# Exploring a minibinder against an actinomycete glyoxalase

Our starting design is a 68-residue, three-helix minibinder set against a glyoxalase from Actinomycetes.

Target: MSEPGFTVGRIVPDLVTERLSELADFYADIFGLDTNMDQGWVRSLGPCGGGGELIIMAAAEVEDPVPMMSIGVDDVDAAYARARAADATIVYEITDEPWGVRRFFLADPDGRVVNVVGHHPSSEAENVEAVAHR

Starting design: METREERLERLLERRMEPFREMVRKARKEGDFERHAFLMSSIFSSASPELLKKLEERIREFLEEERRQ

The two are predicted to dock like this:
Amino acid sequence: MSEPGFTVGRIVPDLVTERLSELADFYADIFGLDTNMDQGWVRSLGPCGGGGELIIMAAAEVEDPVPMMSIGVDDVDAAYARARAADATIVYEITDEPWGVRRFFLADPDGRVVNVVGHHPSSEAENVEAVAHR
Amino acid sequence: METREERLERLLERRMEPFREMVRKARKEGDFERHAFLMSSIFSSASPELLKKLEERIREFLEEERRQ
């Protein structure tokens, strides 16, 4: 068996719902989660002290396909190469995004879409990072 | 009644607001990589057409911010 050549750092589920406030309150109340971001149509919940994230989005504000989760990796190109070698279905081709990440989507054997994402220094990412540090 | 163009503009603004806030937060708090990662979930809920418009709007915003 081979090592993957990269490390998974985060796994963040994305929930799409017709009942955002009710669903977010359910998870926050039962599990004692903090609200880390609330933009009305999207909410991020996480444990006190960090270490996890749950994203909940209003169905009326999203467009398909919506990944069921994001998997953060420290080497997205290595993850992509390994996914290709395993004949995984690529549903969004690997690319640099202007908000400072490099990512692709795959579909698992049941057809669930997964966003595979990492930080990647590019001219786009360098621009966002430079603006953020000012 | 919302037209197709009005819907597209609404969805665009729904994503630009958290992006602008992410930039402001990263300026004050640091940890840009975590903020950019979490924005990926939000931007993964956008069709190819919406995403293309987002890329254009993000580049415009960043250019304006760089000049300040």

Helix 1 runs past the target's W41 and its acidic E61 and E63. Helix 2 lies across the target's strands, while helix 3 meets the target's P98–W99 loop and C-terminal end. Every structure here, and every verdict on binding, comes from computation rather than measurement.

## 1. L38Y

Q: Does L38Y improve the binder's predicted affinity?

A: No, predicted affinity is steady. In helix 2, leucine rests against the target's E53, whereas tyrosine reaches its N36, M37 and S44. The binder's R34 also loses its salt bridge to E53, so gains and losses may cancel. Leucine stays.

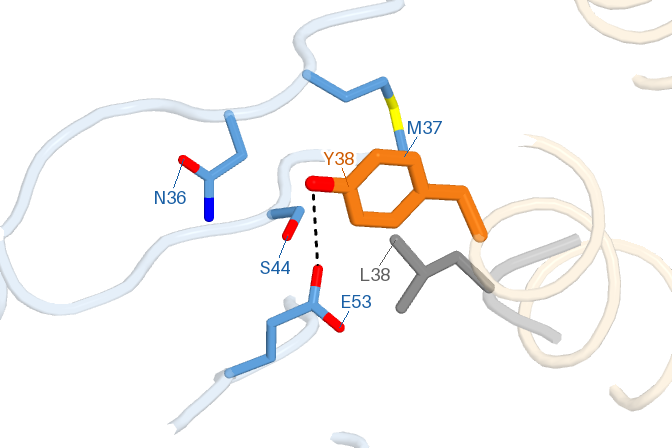
L38Y near target N36, M37, S44 and E53, with the old side chain gray, the new one orange and target residues blue. The close-ups each come from a single predicted structure, whose polar contacts are dashed; some don't hold up in repeat predictions, and the text doesn't count them.

## 2. E33I

Q: Weaker or stronger: the modelled binder with E33I?

A: Neither, in the model. Glutamate and isoleucine both lean from helix 2 onto the target's H119, suggesting that this contact needs no charge. Glutamate stays.

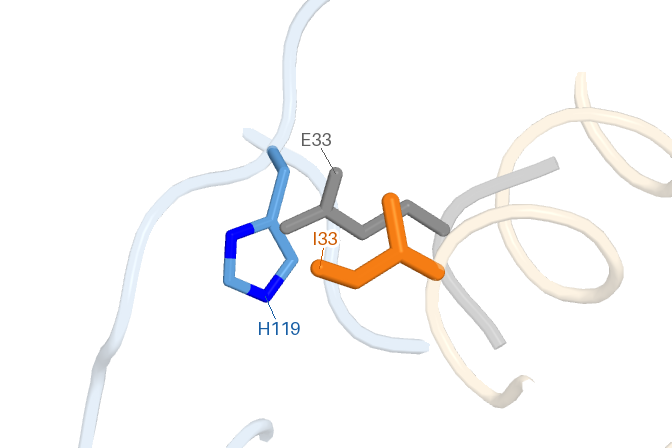
E33I beside target H119.

## 3. R27Q

Q: Does R27Q sacrifice predicted binding strength?

A: No, predicted strength is preserved. This helix 1 position loses its packing against the target's R134, but glutamine keeps the hydrogen bonds to the backbone of target V131 and A132, which require no positive charge. We keep arginine.

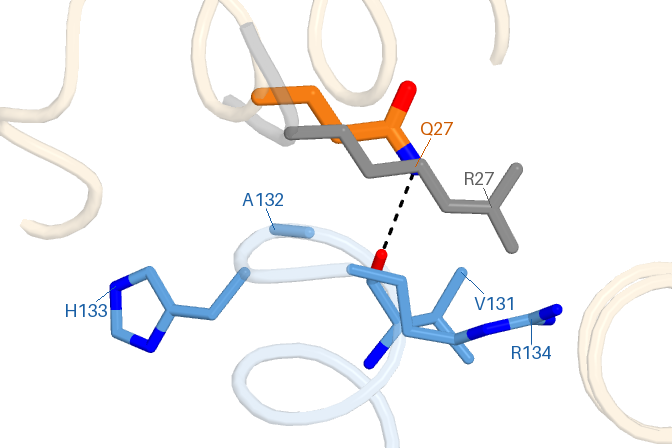
R27Q with target V131, A132, H133 and R134.

## 4. E65F

Q: Is E65F expected to improve affinity?

A: No, expected affinity holds level. Both side chains touch the target's V131 from helix 3, and the greasier ring finds no additional partner. The mutation is set aside.

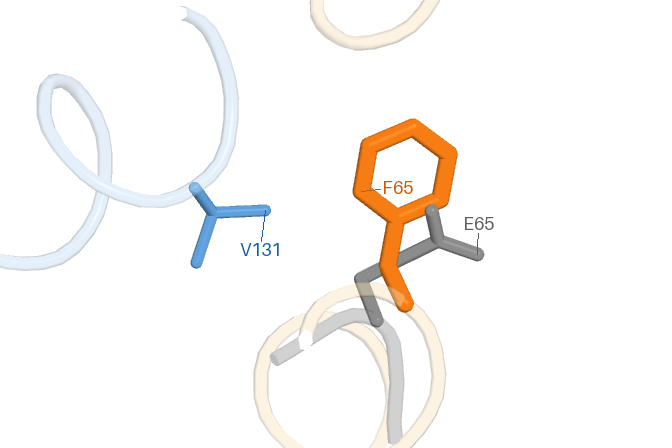
E65F next to target V131.

## 5. S40D

Q: With S40D, is predicted binding weaker or stronger?

A: Stronger, by prediction. Serine in helix 2 hydrogen-bonds to the target's W99 and, through a backbone contact, R103. Aspartate keeps a bond to W99, adds one to target N115, packs against target W99 and V101, and forms a salt bridge with R103.

A carboxylate can accept several hydrogen bonds while countering arginine's charge, which probably explains the gain. S40D becomes the best design so far and the base for what follows.

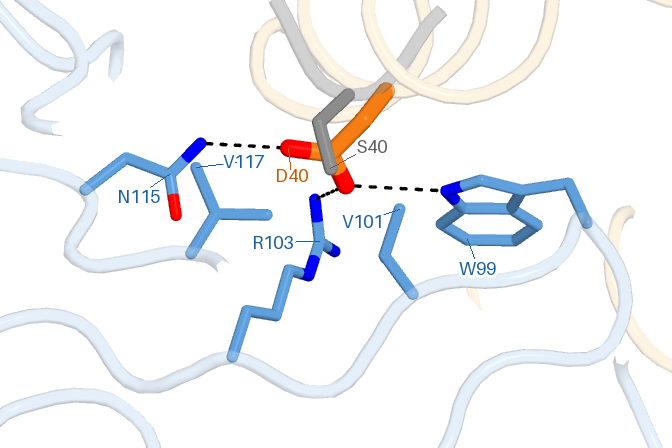
S40D among target W99, V101, R103, N115 and V117.

## 6. R15I

Q: Does R15I cost binding strength in the model?

A: Yes, modelled strength falls sharply. Arginine in helix 1 lies against the target's W41 and hydrogen-bonds to the backbone of target E61. Isoleucine still touches the ring, but its side chain cannot donate a hydrogen bond. Losing that link, and a positive charge beside an acidic loop, is the likely cause. Arginine stays.

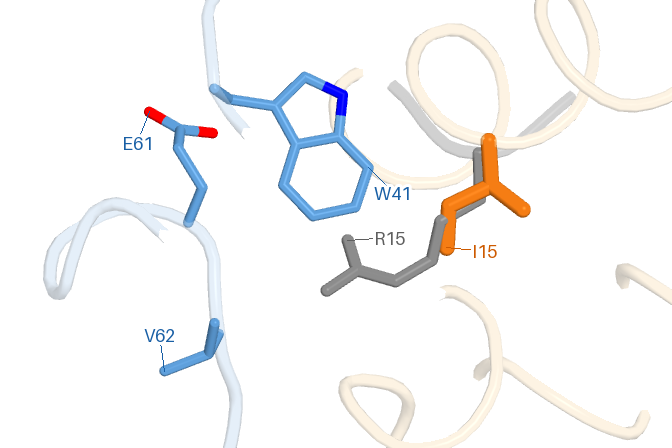
R15I with target W41, E61 and V62.

## 7. A36K

Q: Can A36K raise the computed affinity?

A: No, computed affinity is about the same. Alanine in helix 2 simply touches the target's G100. Lysine adds a hydrogen bond to that residue's backbone, packing on target V101 and a salt bridge to target E129. Perhaps the cost of immobilizing a flexible side chain offsets them. Alanine remains.

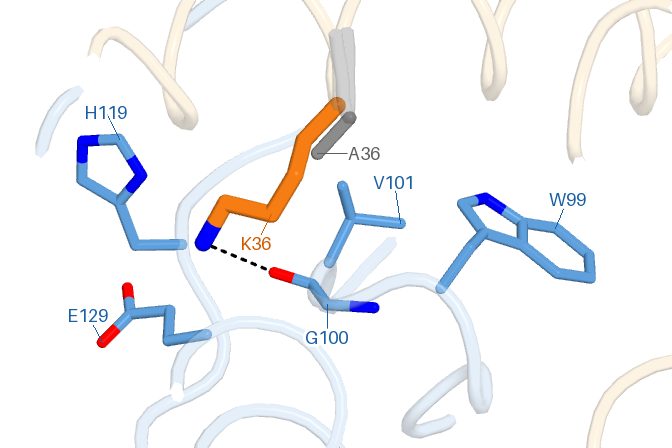
A36K near target W99, G100, V101, H119 and E129.

## 8. F19Y

Q: Weaker or stronger: the prediction for F19Y?

A: Neither, as predicted binding hardly moves. Either ring packs from helix 1 against the target's W99, and tyrosine's hydroxyl gains no hydrogen bond to the target. We keep phenylalanine.

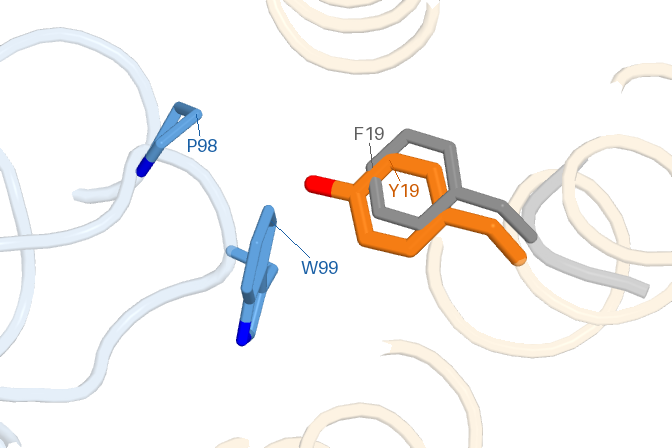
F19Y beside target P98 and W99.

## 9. L8M

Q: Is L8M predicted to give up binding strength?

A: No, predicted strength holds. This helix 1 leucine only grazes the target's E63, and methionine makes no lasting contact, so little seems to be at stake. Leucine stays.

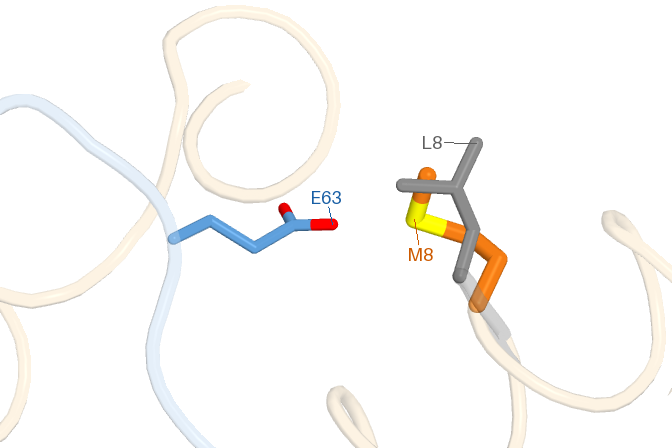
L8M and target E63.

## 10. I58F

Q: Does I58F improve modelled affinity?

A: No, modelled affinity drops. Both residues pack from helix 3 onto the target's P98 and W99, but the binder's nearby L62 loses touch with target V128. The bulkier ring may nudge the helix out of place. Isoleucine stays.

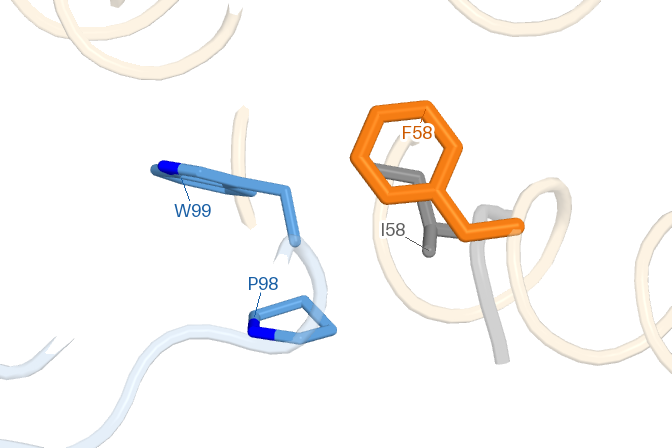
I58F against target P98 and W99.

## 11. F43R

Q: Should we expect weaker or stronger binding with F43R?

A: Much weaker binding is predicted. Phenylalanine in helix 2 packs on the target's W99. Arginine retains that contact and even adds a salt bridge to target E124. The likely trouble is that a flexible, charged chain is a poor substitute for a nonpolar ring here. Phenylalanine remains.

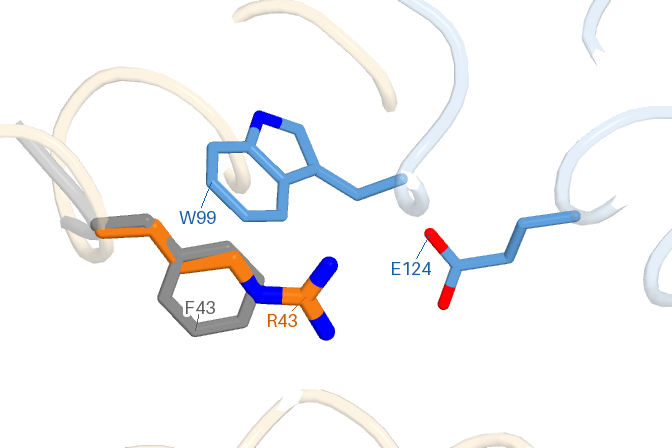
F43R with target W99 and E124.

## 12. E55W

Q: Does E55W sacrifice computed binding strength?

A: No, computed strength improves. Glutamate in helix 3 touches the target's P98 and W99, but sits close to the like charge of target E97. Tryptophan keeps those contacts while packing on E97 and hydrogen-bonding to it.

Relieving the repulsion and laying a broad ring over the loop plausibly both help. The best design so far is now S40D/E55W.

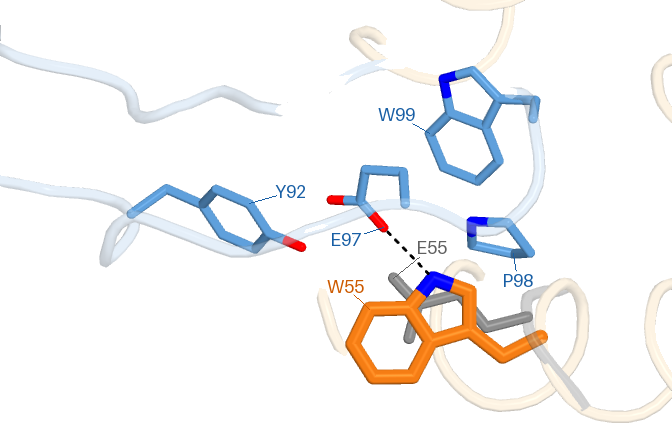
E55W with target Y92, E97, P98 and W99.

## 13. R34Y

Q: Does predicted affinity improve with R34Y?

A: No, predicted affinity falls. By now this helix 2 arginine merely brushes the target's N36, while tyrosine packs on and hydrogen-bonds to target E53. However, the binder's F19 and V23 both let go of target V128, so the local gain may disturb the wider fit. Arginine stays.

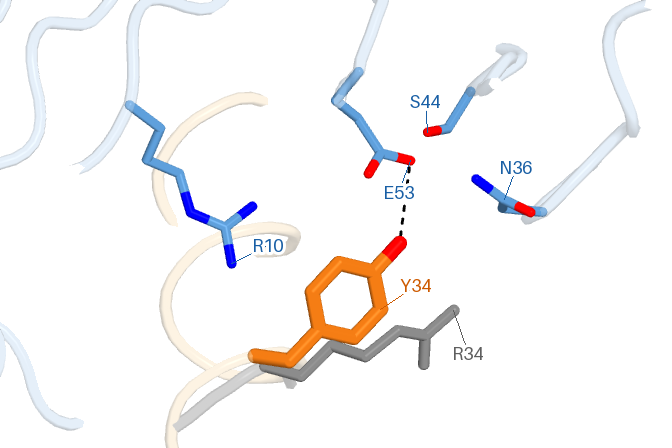
R34Y near target R10, N36, S44 and E53.

## 14. R27K

Q: Weaker or stronger: the computed binding with R27K?

A: Neither, by computation. Arginine now only packs on the target's A132, and lysine does likewise. As with glutamine, another long polar side chain seems to serve equally well. Arginine is retained.

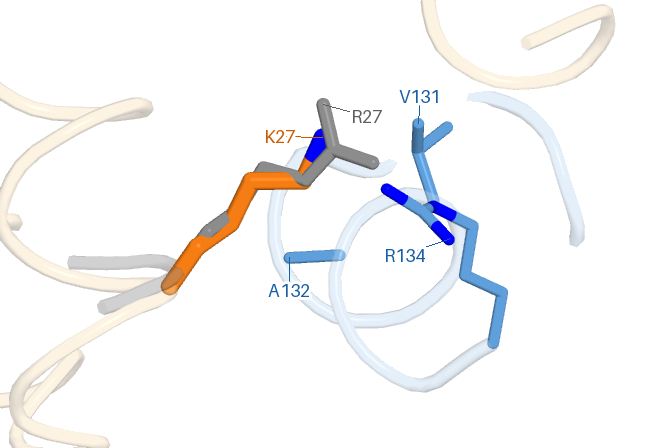
R27K beside target V131, A132 and R134.

## 15. F43I

Q: Does F43I give up predicted strength?

A: Yes, predicted strength declines. Isoleucine still touches the target's W99, but helix 1 loses contacts with target E63 and V128. Being hydrophobic is apparently not enough at position 43, and phenylalanine's flat shape may matter. It stays.

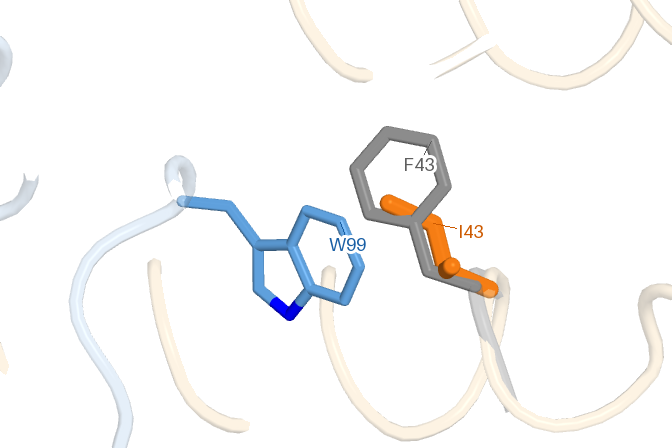
F43I against target W99.

## 16. D40G

Q: Is D40G expected to raise affinity?

A: No, expected affinity drops steeply. Glycine scarcely reaches the target's W99, and aspartate's hydrogen bonds and salt bridge with target R103 disappear. Glycine also tends to destabilize helices, which may add to the loss. Aspartate stays.

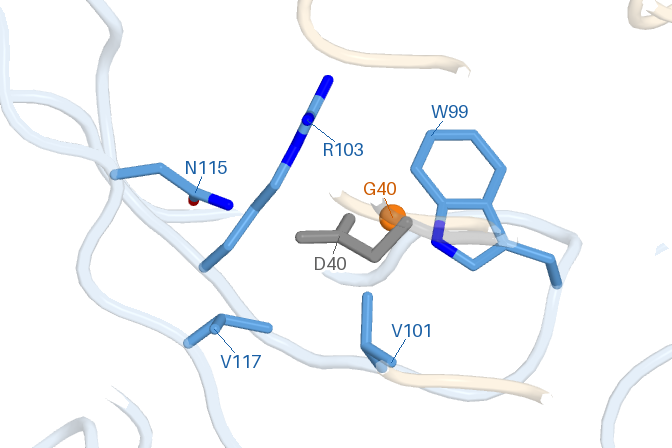
D40G among target W99, V101, R103, N115 and V117.

## 17. F37W

Q: Is the binder with F37W modelled as weaker or stronger?

A: Weaker, in the model. Phenylalanine in helix 2 sits against the target's R10, V117, G118 and H119. Tryptophan keeps these, reaches target G72 and hydrogen-bonds to H119. Yet the binder's F19 and V23 lose target V128, hinting that the larger ring shifts the binder. We keep phenylalanine.

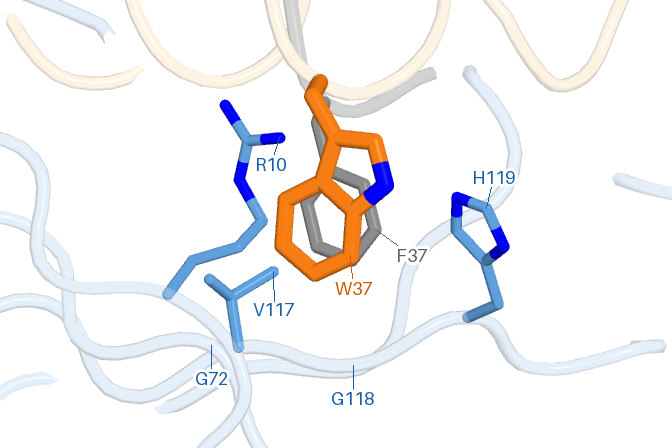
F37W with target R10, G72, V117, G118 and H119.

## 18. F43Y

Q: Does F43Y sacrifice modelled strength?

A: Yes, modelled strength is reduced. Tyrosine packs on the target's W99 just as phenylalanine does, so that contact doesn't explain the loss. Its hydroxyl gains no target partner and may fit poorly in a spot that, judging also from arginine and isoleucine, prefers a plain nonpolar ring. Phenylalanine stays.

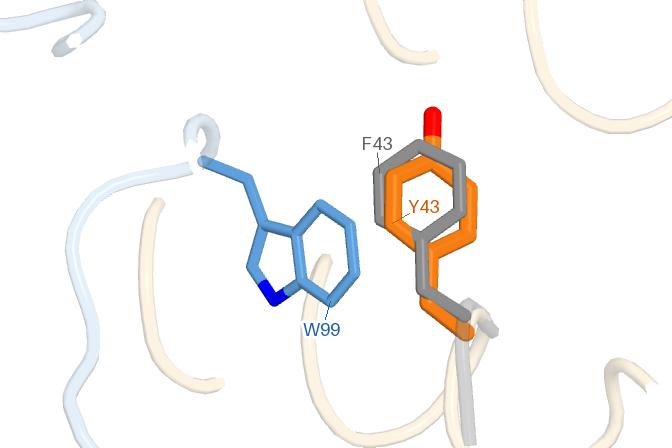
F43Y beside target W99.

## 19. L11M

Q: Can L11M improve the predicted affinity?

A: No, predicted affinity drops. Leucine in helix 1 rests on the target's E61 and E63, while methionine shifts to its V62 and E63. The binder's R7 loses its hydrogen bond to the V62 backbone and its packing on E63, suggesting a looser hold on this loop. Leucine remains.

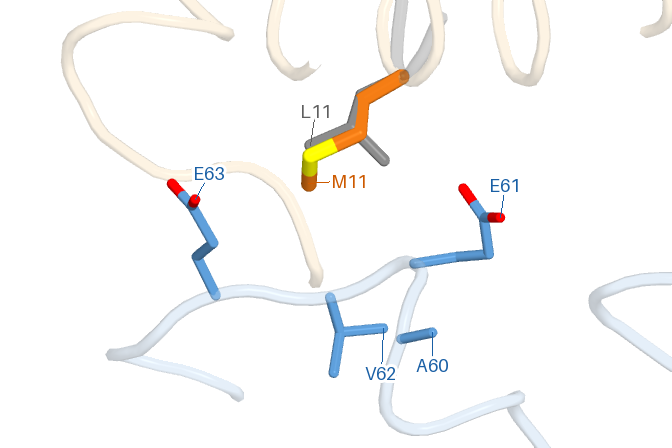
L11M along target A60, E61, V62 and E63.

## What this target wants

The best design overall is S40D/E55W, predicted to bind far better than the starting design, with a confidently modelled interface.

Final design: METREERLERLLERRMEPFREMVRKARKEGDFERHAFLMDSIFSSASPELLKKLWERIREFLEEERRQ

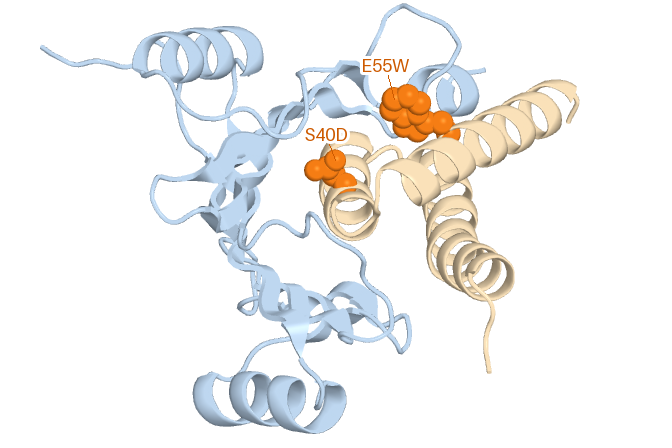
The final complex, with the target pale blue, the binder pale orange and the mutated side chains, D40 and W55, as orange spheres.

The predictions favor a binder that surrounds the target's W99 with well-fitted side chains. At binder position 40 they favor aspartate, pairing with target R103 and hydrogen-bonding to W99 and N115. At 55 they favor tryptophan over an acid that crowds target E97. Binder F43 and I58 complete this patch, and F37 holds the neighboring strands.

Along the target's acidic E61–E63 loop, the predictions favor keeping binder R15 for its backbone hydrogen bond and L11 for its packing. Binder positions 8, 19, 27, 33, 36, 38 and 65 tolerate the substitutions tried, without a predicted gain.

The changes to avoid are glycine at 40, isoleucine at 15, methionine at 11, tyrosine at 34, bulkier rings at 37 or 58, and arginine, isoleucine or tyrosine at 43. In these models, an added hydrogen bond or salt bridge does not by itself make a better binder; the surrounding fit appears to matter as well.